An aspartate in a loop, flanked by hydrophobic and basic side chains, marked the site on a helix-turn-helix transcriptional regulator from Auritidibacter against which a nanobody was varied. All structures and effects on binding described here were computed, not measured, and may be mistaken.

Target, possibly a single domain of the protein: MNINTERAIAKKIQQLRLTRGWTYQALADRMKEAGHHIDPSGIHKTEKAGRRITVNELIGYTRAFDIRVTQLLGEPETPQEIAKHQNHKNLERLRHIAETAQHLYTQALQDTIGEQP

Starting nanobody: QVQLVESGGGLVQAGASLRLSCAASGSISSDNINELGWYRQAPGKQRELVAAIGGYRGRTNYADSVKGRFTISRDRAKNMVYLQMNSLKPEDTAVYYCNFIYDDGGNVKDSWGQGTQVTVSS

Folding the sequences together gives this model.
């Protein structure tokens, strides 16, 4: 699952704003130019105080930053990515099984050797 | 871990043109780039934005002092950004830095080049 939480989206918005050196006012102005009104205090509350992000505001941020919506929301995993993740988990399970089997064999061998003398 | 290398700077006469290039090395997909930009810093001054180009639709933004004279562009396939500087003036003299803003593992990061000197004599 590659879809970002609302808190993760807010963190990305802050990162995008700060790396560009934008004030809250500068971002609000660019939001307004893109047709999406939000006051600088609303942006501050989004970043710092858990203000909810509406769909219209999310679209406004993508336009203000000139980024794809998936760069804020994240992307669902592709079928290939899901399969790769599952294969990795399967390999880890198989490795654990093999390690356990080796341990049990070694223990049984030691028990057999200890009975001989 | 994206490293940037600028090129194309030099000493020129007022009215001349230069084209700056910036190449990114390291693992970066063009789909992960949020913004590409050129900044400059003259001696004793703070670094200032010259031009930026957005990662998605390529929306450009220019400092007022360079509008109409400078053009930013990019090559998405090569992860390169360019600055065409026409009608250069002595006040354009500065070290020019490229900047990539990009996604890395779900976080926003940026990288800066080491800079290339542009000197414009009168």
């Amino acid at each position: 699952m590659n879809i970002n939480t609302e808190r993760a989206i807010a963190k990305k918005i802050q990162q995008l704003r700060l790396t560009r050196g934008w004030t809250y006012q500068a971002l609000a102005d660019r939001m307004k130019e893109a047709g999406h009104h939000i006051d600088p205090s609303g942006i501050h509350k989004t970043e710092k105080a858990g203000r909810r992000i509406t769909v219209n505001e999310l679209i406004g941020y993508t336009r203000a930053f000139d980024i794809r919506v998936t760069q804020l929301l994240g992307e669902p995993e592709t079928p290939q990515e899901i399969a790769k993740h599952q294969n990795h988990k399967n390999l880890e399970r198989l490795r654990h099984i093999a390690e356990t089997a080796q341990h049990l064999y070694t223990q049984a061998l030691q028990d057999t050797i200890g009975e001989q003398p | 871990q994206v490293q940037l290398v600028e090129s194309g700077g030099g000493l020129v006469q007022a009215g001349a043109s230069l084209r700056l290039s910036c190449a990114a090395s390291g693992s970066i997909s063009s789909d992960n780039i949020n913004e590409l930009g050129w900044y400059r810093q003259a001696p004793g001054k703070q670094r200032e934005l010259v031009a930026a180009i957005g990662g998605y639709r390529g929306r450009t933004n220019y400092a007022d002092s360079v509008k109409g004279r400078f053009t930013i562009s990019r090559d998405r396939a090569k992860n390169m950004v360019y600055l065409q500087m026409n009608s250069l003036k002595p006040e354009d003299t500065a070290v020019y830095y490229c900047n990539f803003i990009y996604d890395d593992g779900g976080n926003v990061k940026d990288s800066w080049g080491q800079g290339t000197q542009v000197t414009v004599s009168s």

Residues were numbered sequentially along each chain, not by an antibody scheme. All mutations were in the nanobody, and each design was compared with the best so far, termed the working design.

N34I/E35K/G58H came out behind the starting nanobody in the prediction. In CDR1, Asn34 had touched the target's Leu16 and Ile67 and hydrogen-bonded to Arg20 and Gln71, while Glu35 formed a salt bridge with Arg20. In CDR2, the Gly58 backbone had bonded to the target's Asp66. The variant could not be placed reliably, and no single mutation could be blamed.

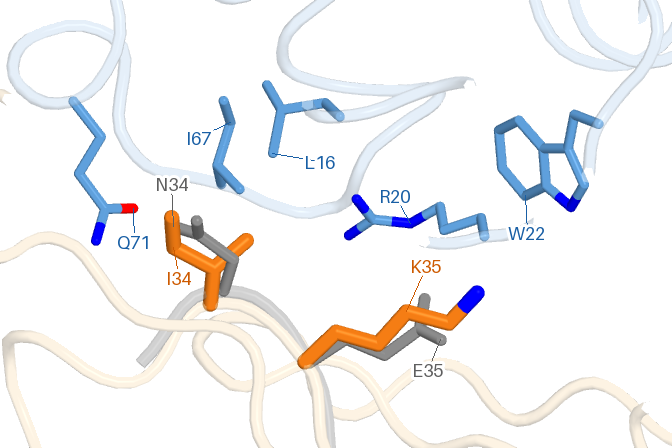
N34I/E35K near target Leu16, Arg20, Ile67 and Gln71, with old side chains gray, new ones orange and target residues blue. Dashes in these pictures mark polar contacts in a single prediction; only those that persist from model to model count as bonds in the text.

Y56V also fell behind. Tyr56 of CDR2 had lain against the target's Asp66, Ile67 and Arg68, with a backbone-to-backbone hydrogen bond to Asp66. Valine gave no dependable binding mode, possibly because branching close to the main chain disturbed that pairing.

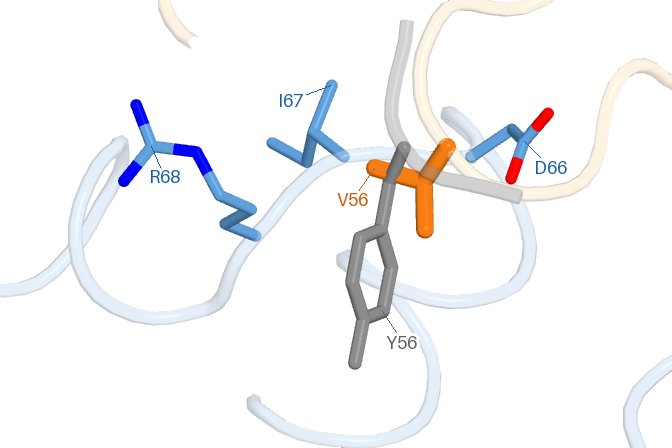
Y56V beside target Asp66, Ile67 and Arg68.

With Y56E, the prediction again put the design behind. Glutamate replaced the ring lying along target residues 66 to 68 with a flexible, charged chain, and the position of the nanobody became uncertain.

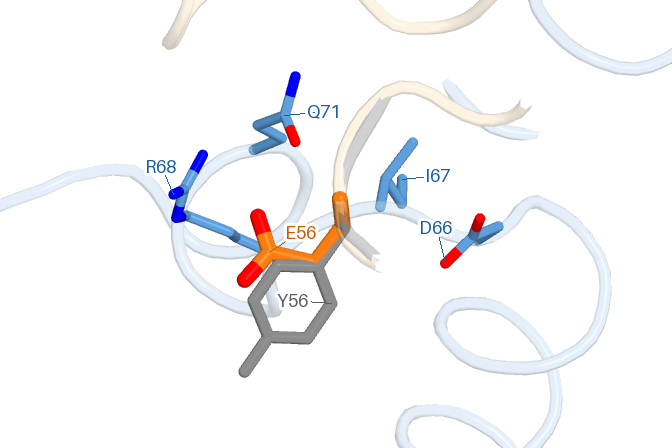
Y56E laid onto the earlier pose, near target Asp66, Ile67 and Arg68.

G58L came out behind as well. Gly58 had bonded to the target's Asp66 through its backbone, and with leucine no reliable complex emerged. The side chain may have been hard to accommodate in this part of CDR2.

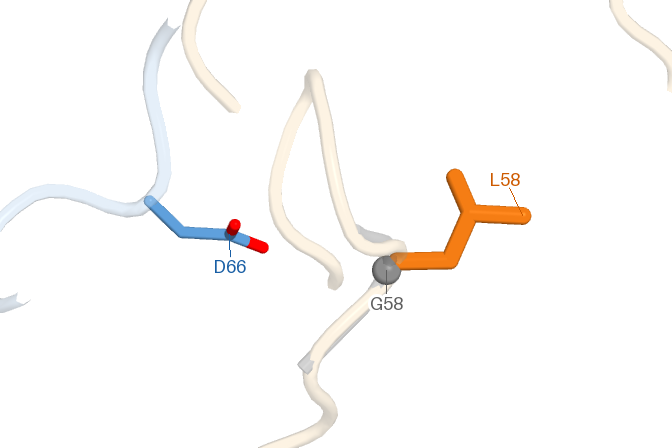
G58L beside target Asp66.

Y56D finished about level and was not retained. Aspartate kept the backbone pairing and the contacts with the target's Asp66, Ile67 and Arg68, despite bringing a like charge near Asp66. An aromatic ring was therefore not essential, and negative charge alone could not explain the glutamate result.

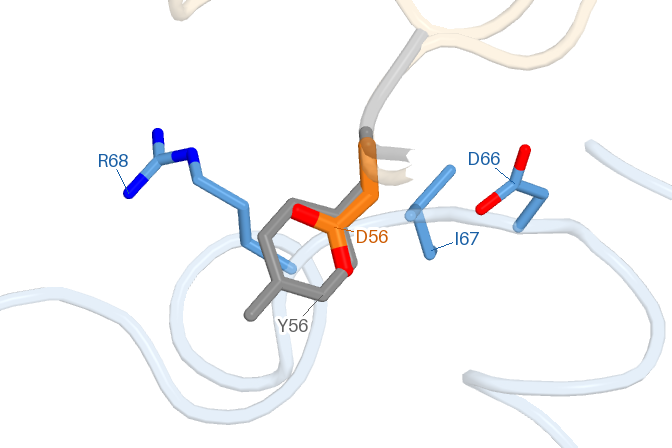
Y56D beside target Asp66, Ile67 and Arg68.

N61D made little difference to the prediction. Asn61 of CDR2 had only grazed the target's Arg30, whereas aspartate formed a salt bridge with it. An exposed ion pair may gain little over hydration by water, and the starting nanobody remained the working design.

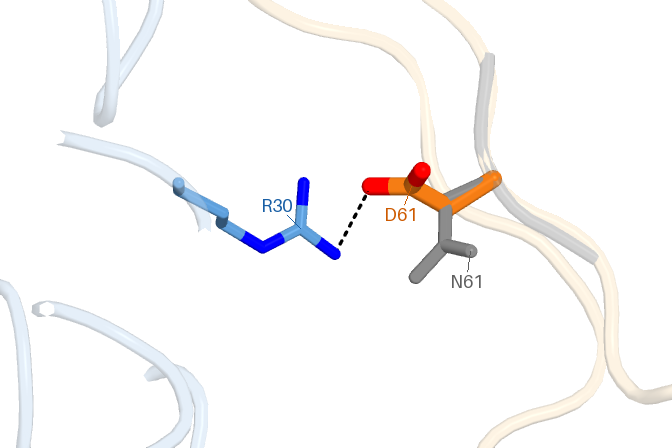
N61D near target Arg30, with the old binder laid onto the new pose.

R57L/G105Y came out ahead in the prediction and became the working design. Leu57 of CDR2 preserved the backbone bond that arginine had made to the target's Asp66. In CDR3, Gly105 had lacked a stable contact, but tyrosine rested against the target's Glu77, Ile82, His85 and Gln86, and the nanobody's Val108 also reached Thr19. The newly covered surface was a plausible source of the gain, although the mutations were not tested separately.

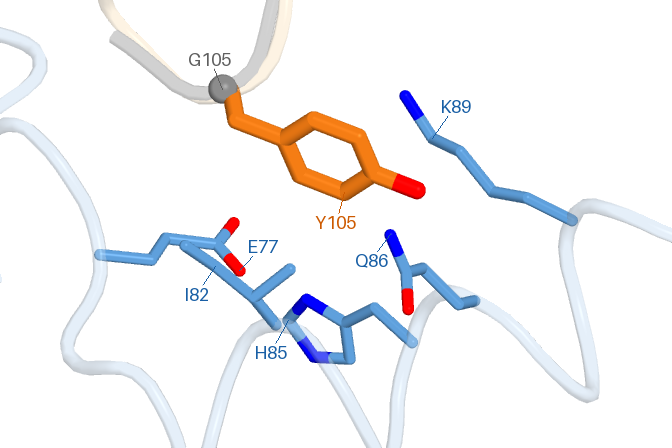
G105Y among target Glu77, Ile82, His85 and Gln86, with the old binder laid onto the new pose.

E35R/R59P/N107Y moved ahead in turn, and all three mutations were carried forward. In CDR3, Asn107 had only brushed the target's Gln15 and Pro76, while tyrosine lay on Pro76 and hydrogen-bonded to the Glu77 backbone. Pro59 in CDR2 still touched Asp66 but lost arginine's hydrogen bonds to it and to the Arg63 backbone. Arg35 stayed against the target's Arg20, exchanging a salt bridge for a like-charge pair, and the nanobody's Asn34 lost its contacts with Leu16 and Arg20. Aromatic packing on proline may have outweighed these losses, but the credit could not be divided.

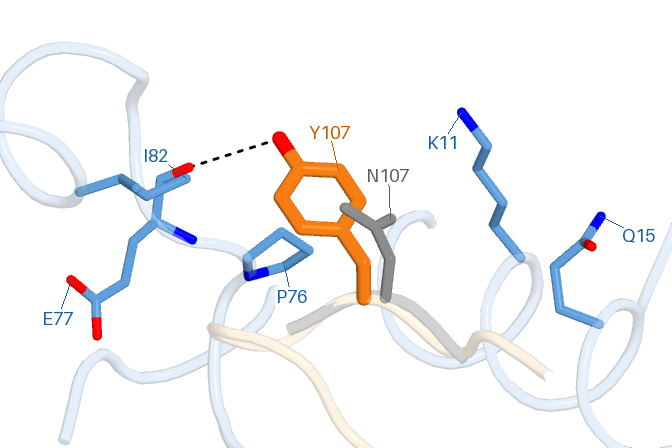
N107Y near target Gln15, Pro76 and Glu77.

The prediction placed N34L ahead, and it joined the working design. Leucine gave up asparagine's hydrogen bond to the target's Gln71 and kept the contact with Ile67. A nonpolar side chain probably suited this hydrophobic neighbor better than an amide did.

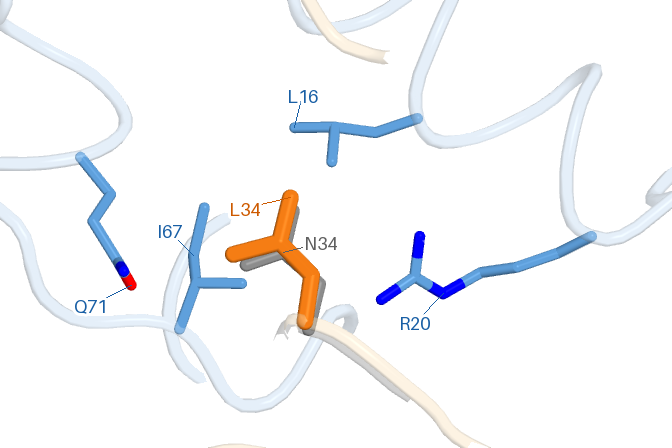
N34L among target Leu16, Arg20, Ile67 and Gln71.

G58H, now on its own, came out far behind. Glycine had still been bonding to the target's Asp66 through its backbone, and histidine left the complex without a well-defined arrangement. As with leucine, bulk near the main chain may have interfered.

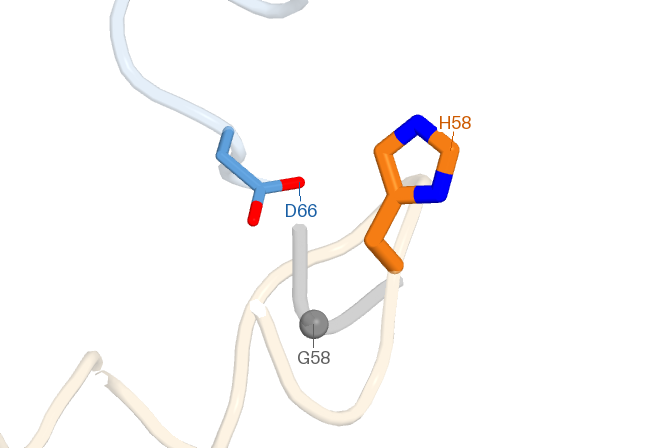
G58H beside target Asp66.

I101N was roughly even with the working design and was set aside. Ile101 of CDR3 had leaned on the target's Thr19 and Arg20, and asparagine hydrogen-bonded to both instead. Polar and nonpolar contacts appeared to be interchangeable here.

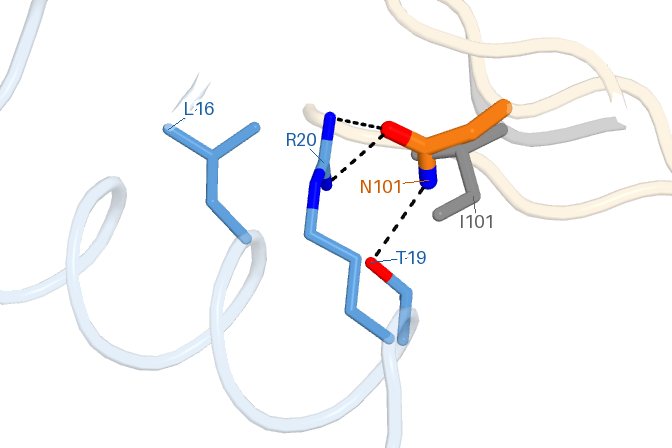
I101N near target Leu16, Thr19 and Arg20.

L34G dropped far behind in the prediction. Without a side chain, this CDR1 position lost the target's Ile67 and made no lasting contact elsewhere. Together with N34L, the result suggested that covering this hydrophobic patch was important, though glycine may also have loosened the loop.

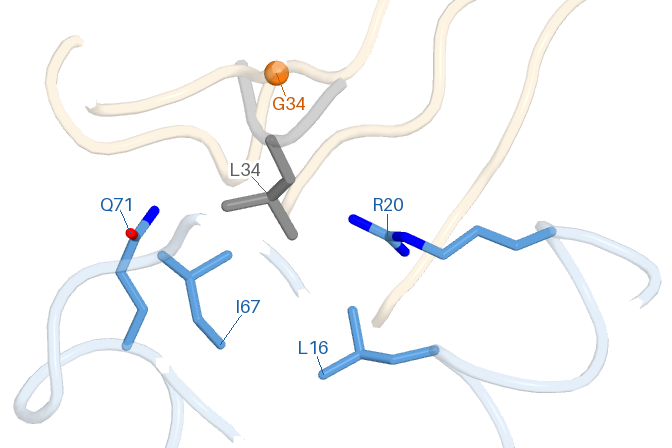
L34G near target Leu16, Ile67 and Gln71.

D104Y came out ahead and was adopted. Asp104 of CDR3 had not engaged the target consistently, whereas tyrosine hydrogen-bonded to its Gln86. The longer side chain presumably helped by bringing a polar group within reach of that helix.

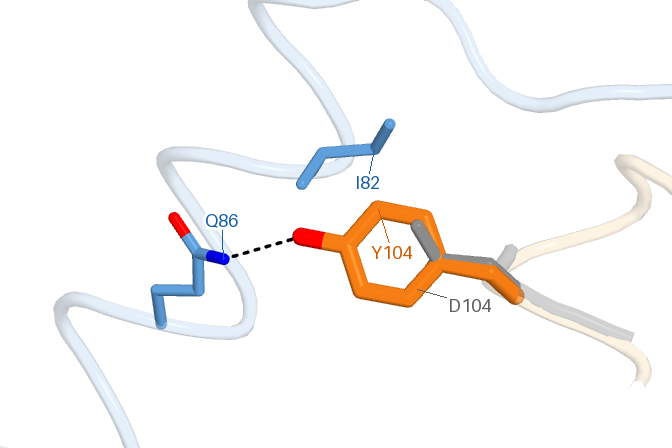
D104Y near target Ile82 and Gln86.

G106D put the design far behind. The Gly106 backbone in CDR3 had hydrogen-bonded to the target's Lys12, and the variant had no trustworthy placement. Although aspartate could in principle pair with lysine, it may have distorted the loop or been repelled by the target's Glu75 and Glu77.

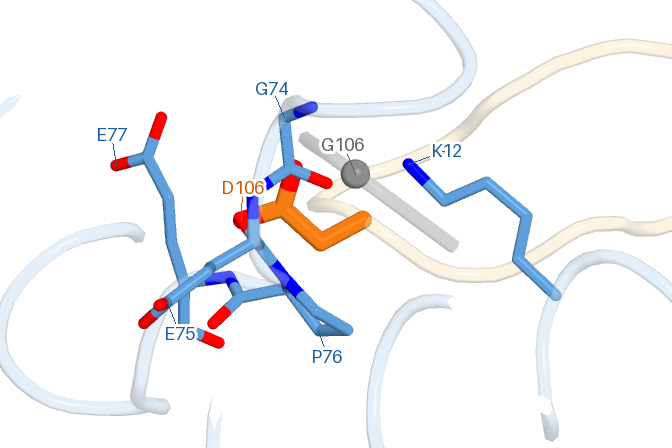
G106D laid onto the earlier pose, near target Lys12, Glu75 and Glu77.

D31S/Y105S/Y107N came out behind. Ser31 in CDR1 kept a backbone bond to the target's Gln71 but lost aspartate's salt bridge with Arg68. Ser105 no longer held Glu77, Ile82 or His85, and Asn107 left Pro76 and Glu77, only skimming Gln15. The nanobody's Tyr104 also lost its bond to Gln86. New bonds from its Asp103 to Lys12 and from Val108 to Gln15 did not compensate. This was consistent with a role for the tyrosines, without isolating either.

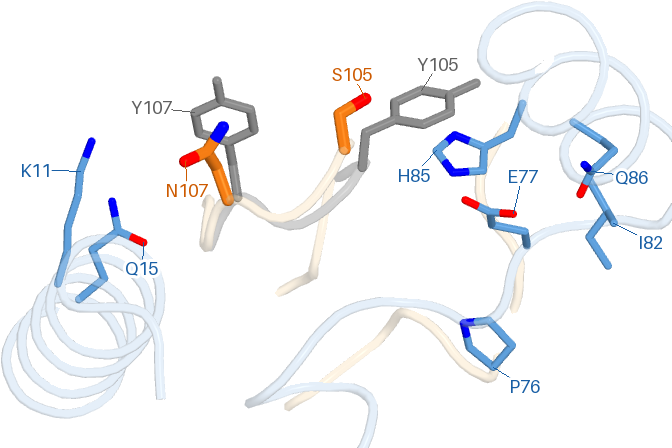
Y105S/Y107N near target Pro76, Glu77, Ile82 and His85.

D31E/G106K likewise trailed in the prediction. Glu31 retained the backbone bond to the target's Gln71 but, despite its charge, not the salt bridge with Arg68. Lys106 lost glycine's bond to Lys12 and made only slight contact with Gln15. The nanobody's Asp103 paired with Lys12, but Tyr104 released Gln86 and Tyr105 released Glu77. Since side chains of both charges at position 106 accompanied setbacks, the loop may have needed glycine's small size or flexibility, although D31E could have contributed here.

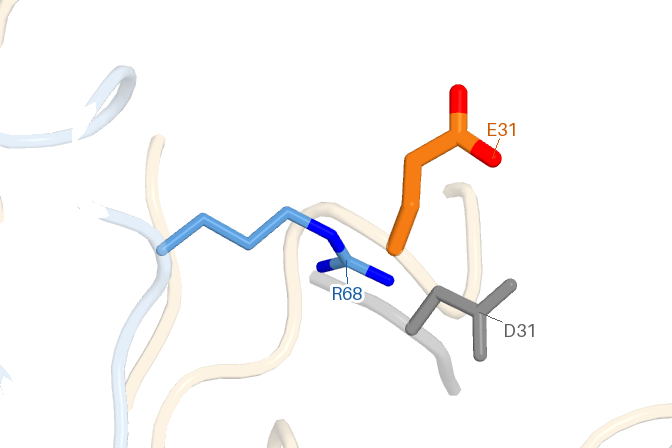
D31E beside target Arg68.

G58K/N99Q came out about level and was not kept. Lys58 preserved the backbone bond to the target's Asp66. In CDR3, Gln99 bonded to the backbone of Thr19, which asparagine had scarcely reached. The nanobody's Tyr105 gained contact with Gln86, while Asp31 lost its salt bridge with Arg68. Glycine was thus not indispensable at position 58, perhaps because a slender, positive side chain fitted near Asp66 where leucine and histidine did not.

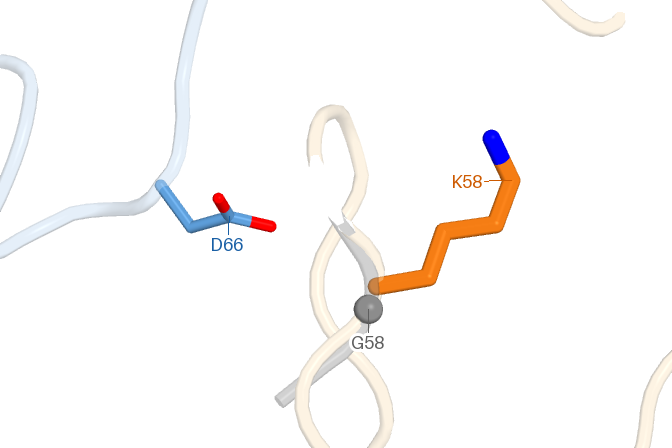
G58K beside target Asp66.

The best design overall carried N34L/E35R/R57L/R59P/D104Y/G105Y/N107Y. It came out far ahead of the starting nanobody in the prediction, with a confidently modelled interface.

Final nanobody: QVQLVESGGGLVQAGASLRLSCAASGSISSDNILRLGWYRQAPGKQRELVAAIGGYLGPTNYADSVKGRFTISRDRAKNMVYLQMNSLKPEDTAVYYCNFIYDYYGYVKDSWGQGTQVTVSS

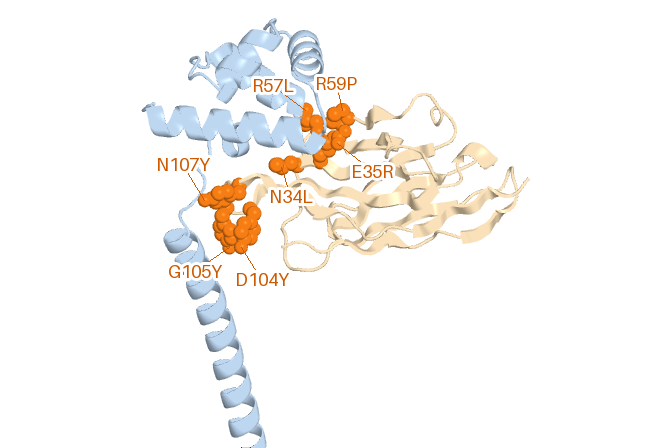
The final complex, with the target pale blue, the nanobody pale orange and side chains that differ from the start as orange spheres.

Taken together, the predictions favored a binder that held the target's Asp66 through the backbone of CDR2 residues 55 to 58, with Tyr56 lying along Asp66, Ile67 and Arg68. In CDR1, they favored leucine at position 34 against Ile67, and the best design kept Asp31 opposite Arg68. In CDR3, they favored tyrosine at 104 to reach Gln86 and, as parts of combined changes, at 105 against Glu77, Ile82 and His85 and at 107 on Pro76. Gly106 and Val108 completed the contact with the helix bearing Lys12, while position 101 accepted either isoleucine or asparagine.

The substitutions to avoid were glycine at 34, valine or glutamate at 56, leucine or histidine at 58, and aspartate, and possibly lysine, at 106. Charge pairing alone was a poor guide, since an added salt bridge to the target's Arg30 brought no predicted benefit and a like charge beside Arg20 was tolerated.